A nanobody against a Streptomyces phage tail assembly protein

The target was a phage tail assembly protein from Streptomyces, possibly a single domain of it: MTFSCADAMAEVENDYKSFELETRAGKSVKLKNLLLLPDAGLKSAMTILGSLDGAKGAGDVSELMPKLRDLLVLVADDTAALKREMADWPVGMAMTVVSAWQEATELGEAQPSEG

The starting nanobody, numbered sequentially rather than by an antibody scheme, was: QVQLVESGGGSVQPGESLRLSCQASGRAVSDFVMAWYRQAPGKQRELVARILTVGYPIYGDSAWGRFTISRDNTRNTVYLQMTSLNVEDTAVYYCNGRERPGFKAFGPESYWGRGTQVTVSS

Modelled complex:
Amino acid sequence: MTFSCADAMAEVENDYKSFELETRAGKSVKLKNLLLLPDAGLKSAMTILGSLDGAKGAGDVSELMPKLRDLLVLVADDTAALKREMADWPVGMAMTVVSAWQEATELGEAQPSEG
Amino acid sequence: QVQLVESGGGSVQPGESLRLSCQASGRAVSDFVMAWYRQAPGKQRELVARILTVGYPIYGDSAWGRFTISRDNTRNTVYLQMTSLNVEDTAVYYCNGRERPGFKAFGPESYWGRGTQVTVSS
């Protein structure tokens, strides 16, 4: 039996679920799992996450919003719809959505192996 | 320290229903991403359902619209309502609580219950 890359890719996409966001305009935006991003996208996302971690620790709420927007745009499949939706978001909304995305996508684990 | 205790497992016939409970102590269930996993003999542990800290549920493929996860913050308990059970649902069901990622890319801490057996047989 030959290892099929097409079958394996489909399984990877199923294992690393993305997060579906419905905008107030009724559009569906998929926020992609980090592990499904191409290498450049993954590197950019990890850089933004590290910068967010630093800014949050310093308590500088004003630095969070541009980083949160950049991260969400980076992982979105429909960036235009997302940008329109985010136009009037307070930072609290952006933080809520990033948190939900992180919680939904199981960053760093495809399957818990410890028990 | 966090402890998770599952209950509600048992033996049932195909088509019947069960409700599993996961009681947490030490911390509030609303502080975690709570989830149910299951492991059948000879198979890998798989996600059944997850409930995000904001209360939004996410279901694994095995749930197939038959299971409902819910959270009761006043009882510090997470539930899995299972309906239309079939033999393939026979497994040990585990409660899991995972820390919020907090902008970390990897490595949130996870806590596991010891599991409760569900057996579906004619």

Every structure and binding outcome described here came from computation, not from experiment.

The first mutant was Y56F/R100S/F103I/K104V. In the binder, Y56 of CDR2 rested on the target's F19, and R100 of CDR3 grazed its E103. Binder F103 lay among the target's helical residues L49, L52, D53, K56, L68 and V98, while K104 formed a salt bridge with D53; both made backbone hydrogen bonds to target Q102. Following these substitutions, predicted binding was severely impaired, and the starting design remained the incumbent. No reliable pose emerged, and no single substitution could be blamed.

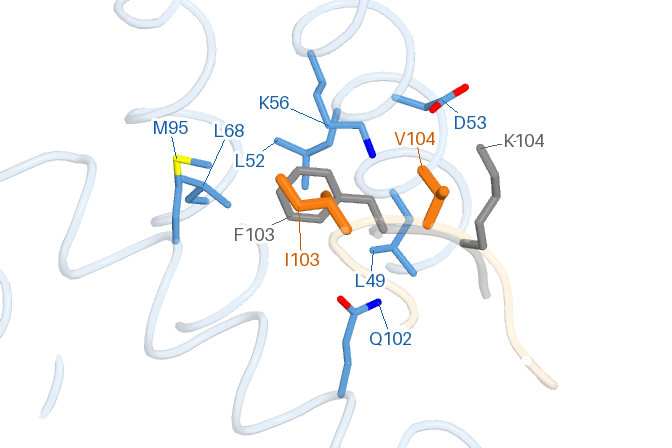
F103I and K104V near target L49, L52, D53 and Q102, with old side chains in gray, new ones in orange and target residues in blue. Only one of the repeated predictions is pictured each time, with dashes for its possible hydrogen bonds; some don't hold up in repeat predictions, and the text doesn't count them.

F103V changed only the phenylalanine seated among the target's helices. This mutant was modelled as a badly compromised binder and was discarded. Its position on the target could not be settled. Valine is hydrophobic but short, and probably could not fill the space between target L49, L52, L68 and V98 as the ring had.

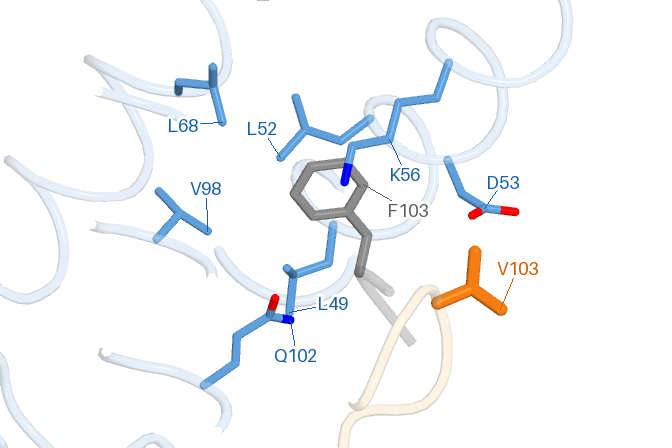
F103V with target L49, L52, L68 and V98.

L52Q/I58P/F103I/P108Q altered the same phenylalanine, along with binder L52, which lay against target A100, E103 and A104, and I58, which also met A104. Binder P108 had no lasting contact. The computed verdict was strongly detrimental, and the incumbent stood. No dependable complex formed. Loss of the ring may have sufficed, although a polar glutamine and a backbone-constraining proline could also have disturbed CDR2.

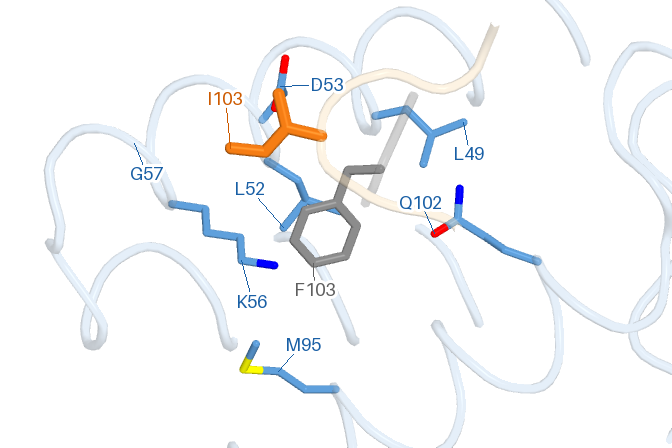
F103I, laid onto the earlier design's pose, with target L49, L52, D53 and K56.

I58F replaced the CDR2 isoleucine that packed against the target's helical A104. Predicted engagement faded, and the substitution was dropped. The new ring only brushed A104, suggesting that a compact, branched side chain fitted this surface better than a larger, flat one.

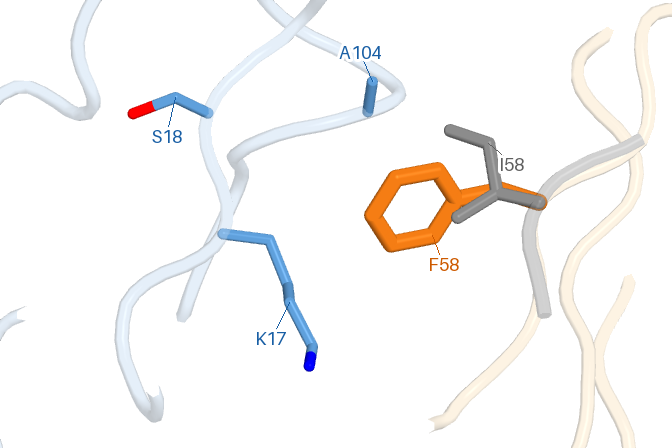
I58F with target K17, S18 and A104.

R50P/L52M/Y56S/K104R changed binder R50, which formed a salt bridge with E106 in a target loop. It also replaced L52 on the A100–A104 stretch of target helix, Y56 on target F19, and K104 opposite target D53. The computed outcome was strongly negative, leaving the incumbent in place. The model gave no trustworthy pose. Proline cannot pair with a glutamate and may have distorted the binder's fold, but its effect was not isolated.

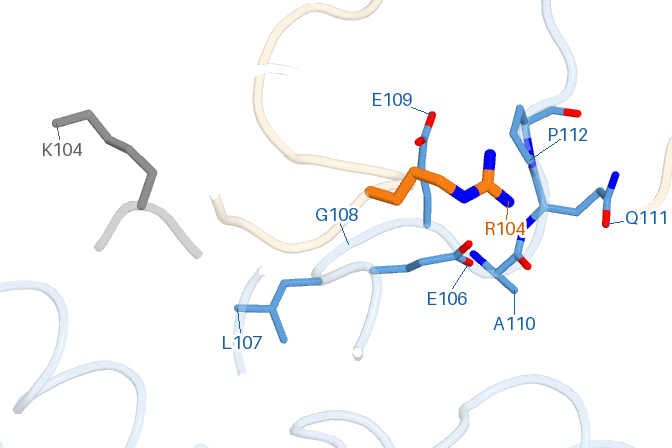
K104R, laid onto the earlier design's pose, with target residues E106 to P112.

In T53S/I58L/F103L/P108E, the original T53 of CDR2 packed against and hydrogen-bonded to target E103. Binder I58 touched target A104, F103 sat among the helices, and P108 had no regular partner. The mutant was predicted to bind far more weakly and was set aside. It could not be placed with confidence. Three substitutions were conservative, but the result was consistent with position 103 needing more than hydrophobicity.

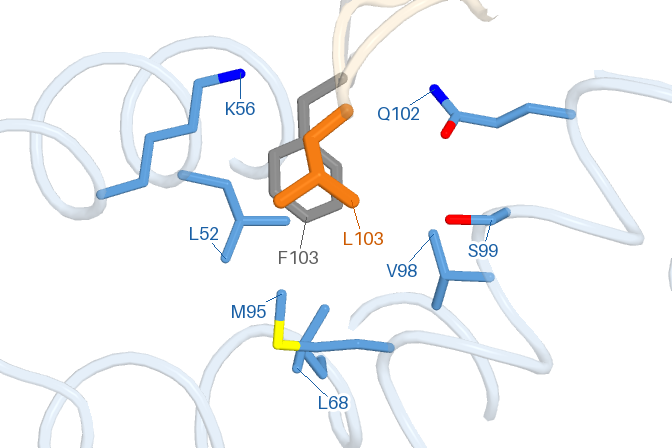
F103L with target L52, K56, L68 and V98.

V33F/R98P/F106L replaced V33 of CDR1, which touched target E103, and two CDR3 residues: R98, without a stable contact, and F106, which lay on target M46 and G108. The modelled complex showed greatly impaired binding, and the incumbent was kept. No convincing pose was found. Crowding at position 33, a distorted loop and loss of the ring at 106 were all possible causes.

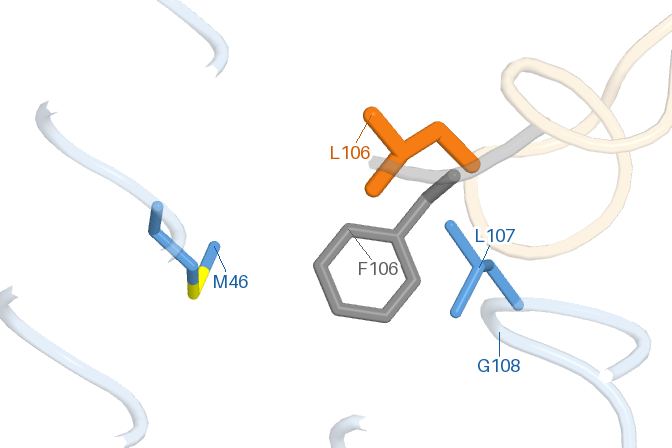
F106L, laid onto the earlier design's pose, with target M46, L107 and G108.

Y56H changed the CDR2 tyrosine that rested on F19, in a target strand. This mutant behaved in the model as an improved binder and became the incumbent. Histidine made only slight contact with F19, while binder R98 gained a salt bridge with target E106. The local contacts did not explain the gain; the smaller ring may have let the binder settle differently.

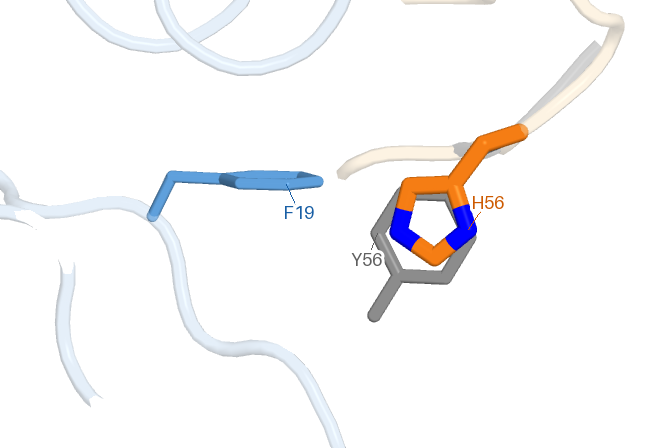
Y56H with target F19.

T53S/R98K/K104I/S110A altered binder T53 at target E103 and the salt bridges from R98 to E106 and from K104 to D53. Binder S110 had merely skimmed target A110. The prediction was strongly detrimental, and Y56H remained the incumbent. Binder S53 kept the hydrogen bonds but lost the packing, K98 paired with target E106 and E109, and A110 had no persistent contact. I104 lay against target L49, G50 and D53, without the salt bridge or the backbone bond to Q102. Binder P101 and A105 also lost their packing on target Q102 and M46. The new contacts apparently could not make up for a loosened CDR3.

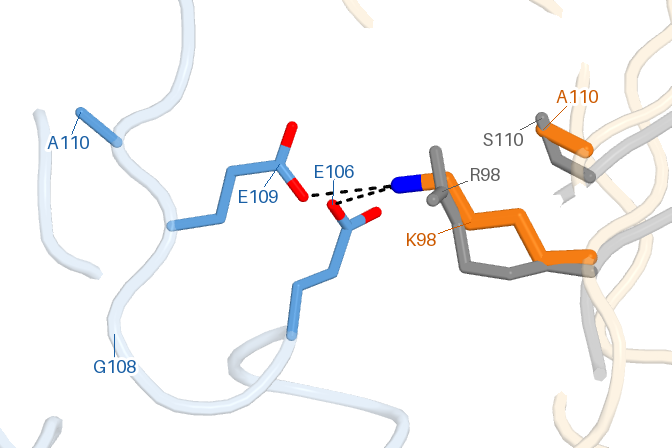
R98K and S110A with target E106, G108, E109 and A110.

L52V/F106P/P108E/S110F shortened binder L52 on the target's A100–A104 helix. It also replaced F106, P108 and S110, which in the incumbent met target L107, E106 and, faintly, A110. Computed engagement faded sharply, and nothing was carried forward. The pose was unresolved. Among several possible causes, the new glutamate could have repelled target E106.

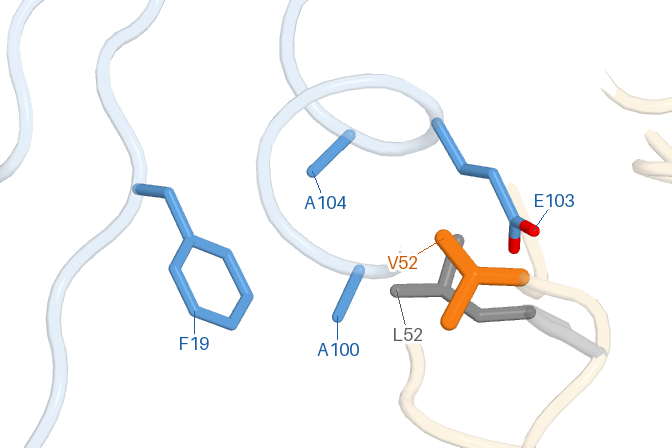
L52V with target F19, A100, E103 and A104.

R98Y/R100F/K104Y/S110R put aromatic rings in place of three basic CDR3 residues, which paired with target E106, grazed E103 and paired with D53, respectively. Binder S110, at the edge of target A110, became arginine. The computed outcome was heavily negative, so the incumbent stayed. No credible pose remained. Removing positive charges that faced acidic residues was a plausible cause, as was the added bulk.

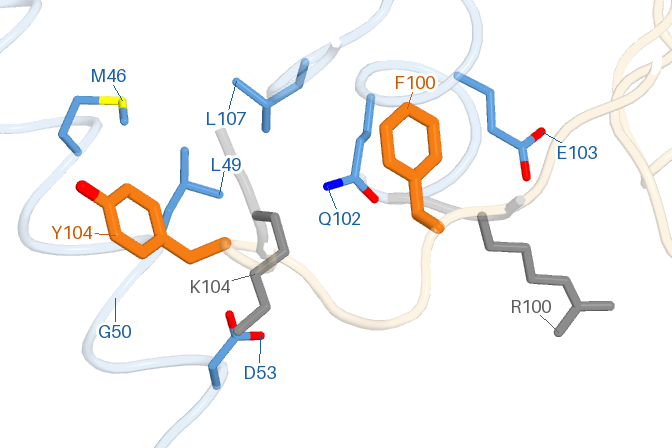
K104Y and R100F with target L49, D53, Q102 and E103.

A105P/P108V/E109P changed three CDR3 residues: A105 touched target M46, P108 touched target E106, and E109 had no consistent partner. The mutant was predicted to bind more strongly and became the incumbent, retaining Y56H. Binder P105 stayed on M46, V108 only brushed E106, and P109 remained without a partner. Nearby, binder F103 gained packing on target L49, and F106 on L35. The prolines may have held the loop in a shape that presented both rings better, though the three substitutions were not separated.

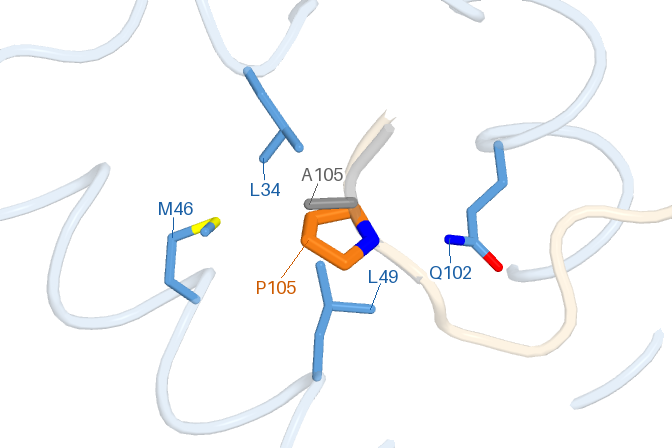
A105P with target L34, M46, L49 and Q102.

V54I/R100K/G102M altered binder residues with only glancing contacts: V54 with target T96, R100 with E103, and G102 with D53, K56 and Q102. Predicted binding was essentially unchanged, and the incumbent was retained. Binder M102 packed on target K56, but I54 and K100 stayed at the margin. The added contact was perhaps too small to matter, or was offset by another change.

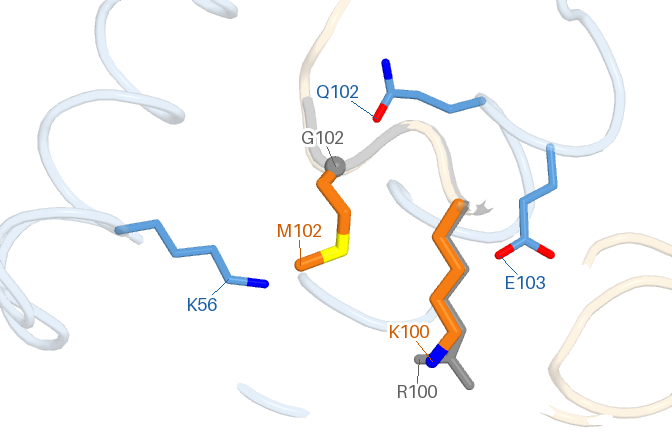
G102M and R100K with target K56, Q102 and E103.

F103G/P105I/F106Y removed the binder's ring from among the helices, replaced the proline on target M46, and added a hydroxyl to F106, which lay on target L35, M46 and L107. The mutant was modelled as a severely compromised binder and was not kept. The pose shifted: G103 scarcely reached target L49 and Q102, Y106 held no contact, and binder K104 lost its bonds to D53 and Q102. Although I105 packed on target L34, M46 and L107, this apparently could not replace the aromatic contacts.

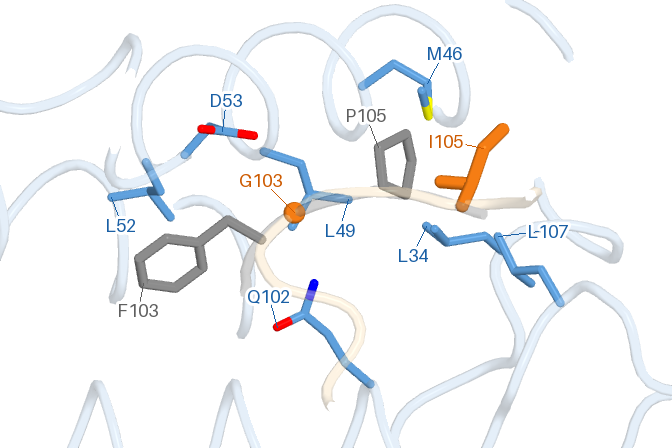
F103G and P105I with target L34, M46, L49, L52 and L107.

A28T/F32L/V54I/G102M combined changes at two CDR1 residues lacking steady contacts with another test of V54, near target T96, and G102, near target K56. The computed verdict was beneficial, and this mutant became the incumbent. Binder T28 and L32 still had no partners, but I54 now packed on T96 and M102 on K56. Binder R100 gained a hydrogen bond to target S99 and a salt bridge with E103. Since V54I and G102M had brought no gain alongside R100K, keeping the arginine may have mattered, or the CDR1 changes may have helped indirectly.

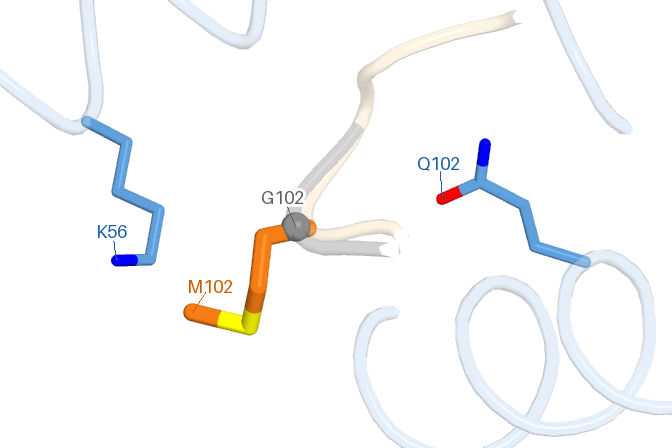
G102M with target K56 and Q102.

F103W/P105Y/F106M enlarged the binder's ring among the helices, replaced the proline on target M46, and exchanged the ring on target L35, M46 and L107 for a flexible chain. Predicted engagement weakened, and the incumbent held. Binder W103 kept the backbone bond to target Q102 but packed only on L52 and M95. Y105 stayed on M46, while M106 found no stable partner. Tryptophan perhaps fitted the site less well, although the lost packing at 106 could also have contributed.

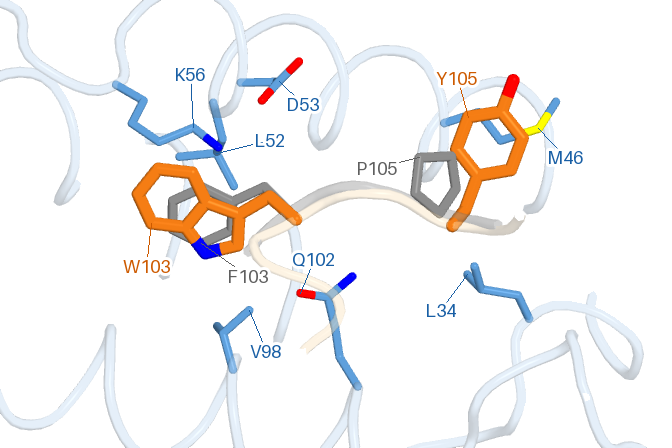
F103W and P105Y with target M46, L52, K56, V98 and Q102.

The best design overall carried A28T/F32L/V54I/Y56H/G102M/A105P/P108V/E109P. It was predicted to bind far better than the starting design, with moderate confidence in the modelled interface.

Its sequence was: QVQLVESGGGSVQPGESLRLSCQASGRTVSDLVMAWYRQAPGKQRELVARILTIGHPIYGDSAWGRFTISRDNTRNTVYLQMTSLNVEDTAVYYCNGRERPMFKPFGVPSYWGRGTQVTVSS

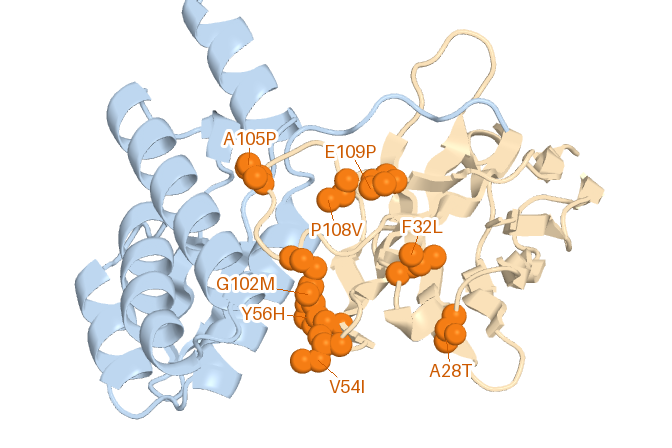
The whole final complex, with the target in pale blue, the binder in pale orange and side chains that differ from the start as orange spheres.

The predictions favored a binder that anchored CDR3 with two phenylalanines: F103 among target L49, L52, L68 and V98, and F106 on target L35, M46 and L107. Around these they favored positive charges facing acidic target residues, with K104 at D53, R100 at E103 and R50 at E106, while framework D61 paired with target K17. In CDR2, the best design placed aliphatic L52, I54 and I58 along the target helix from T96 to A104, with T53 hydrogen-bonded to target E103. Histidine was preferred to tyrosine at binder position 56. The prolines at 105 and 109 and the methionine at 102 were supported only in combination.

The clearest things to avoid were valine at binder position 103 and phenylalanine at 58, each unfavorable on its own. Every other mutant that replaced F103, K104 or F106 was also predicted to bind worse, although each carried additional substitutions.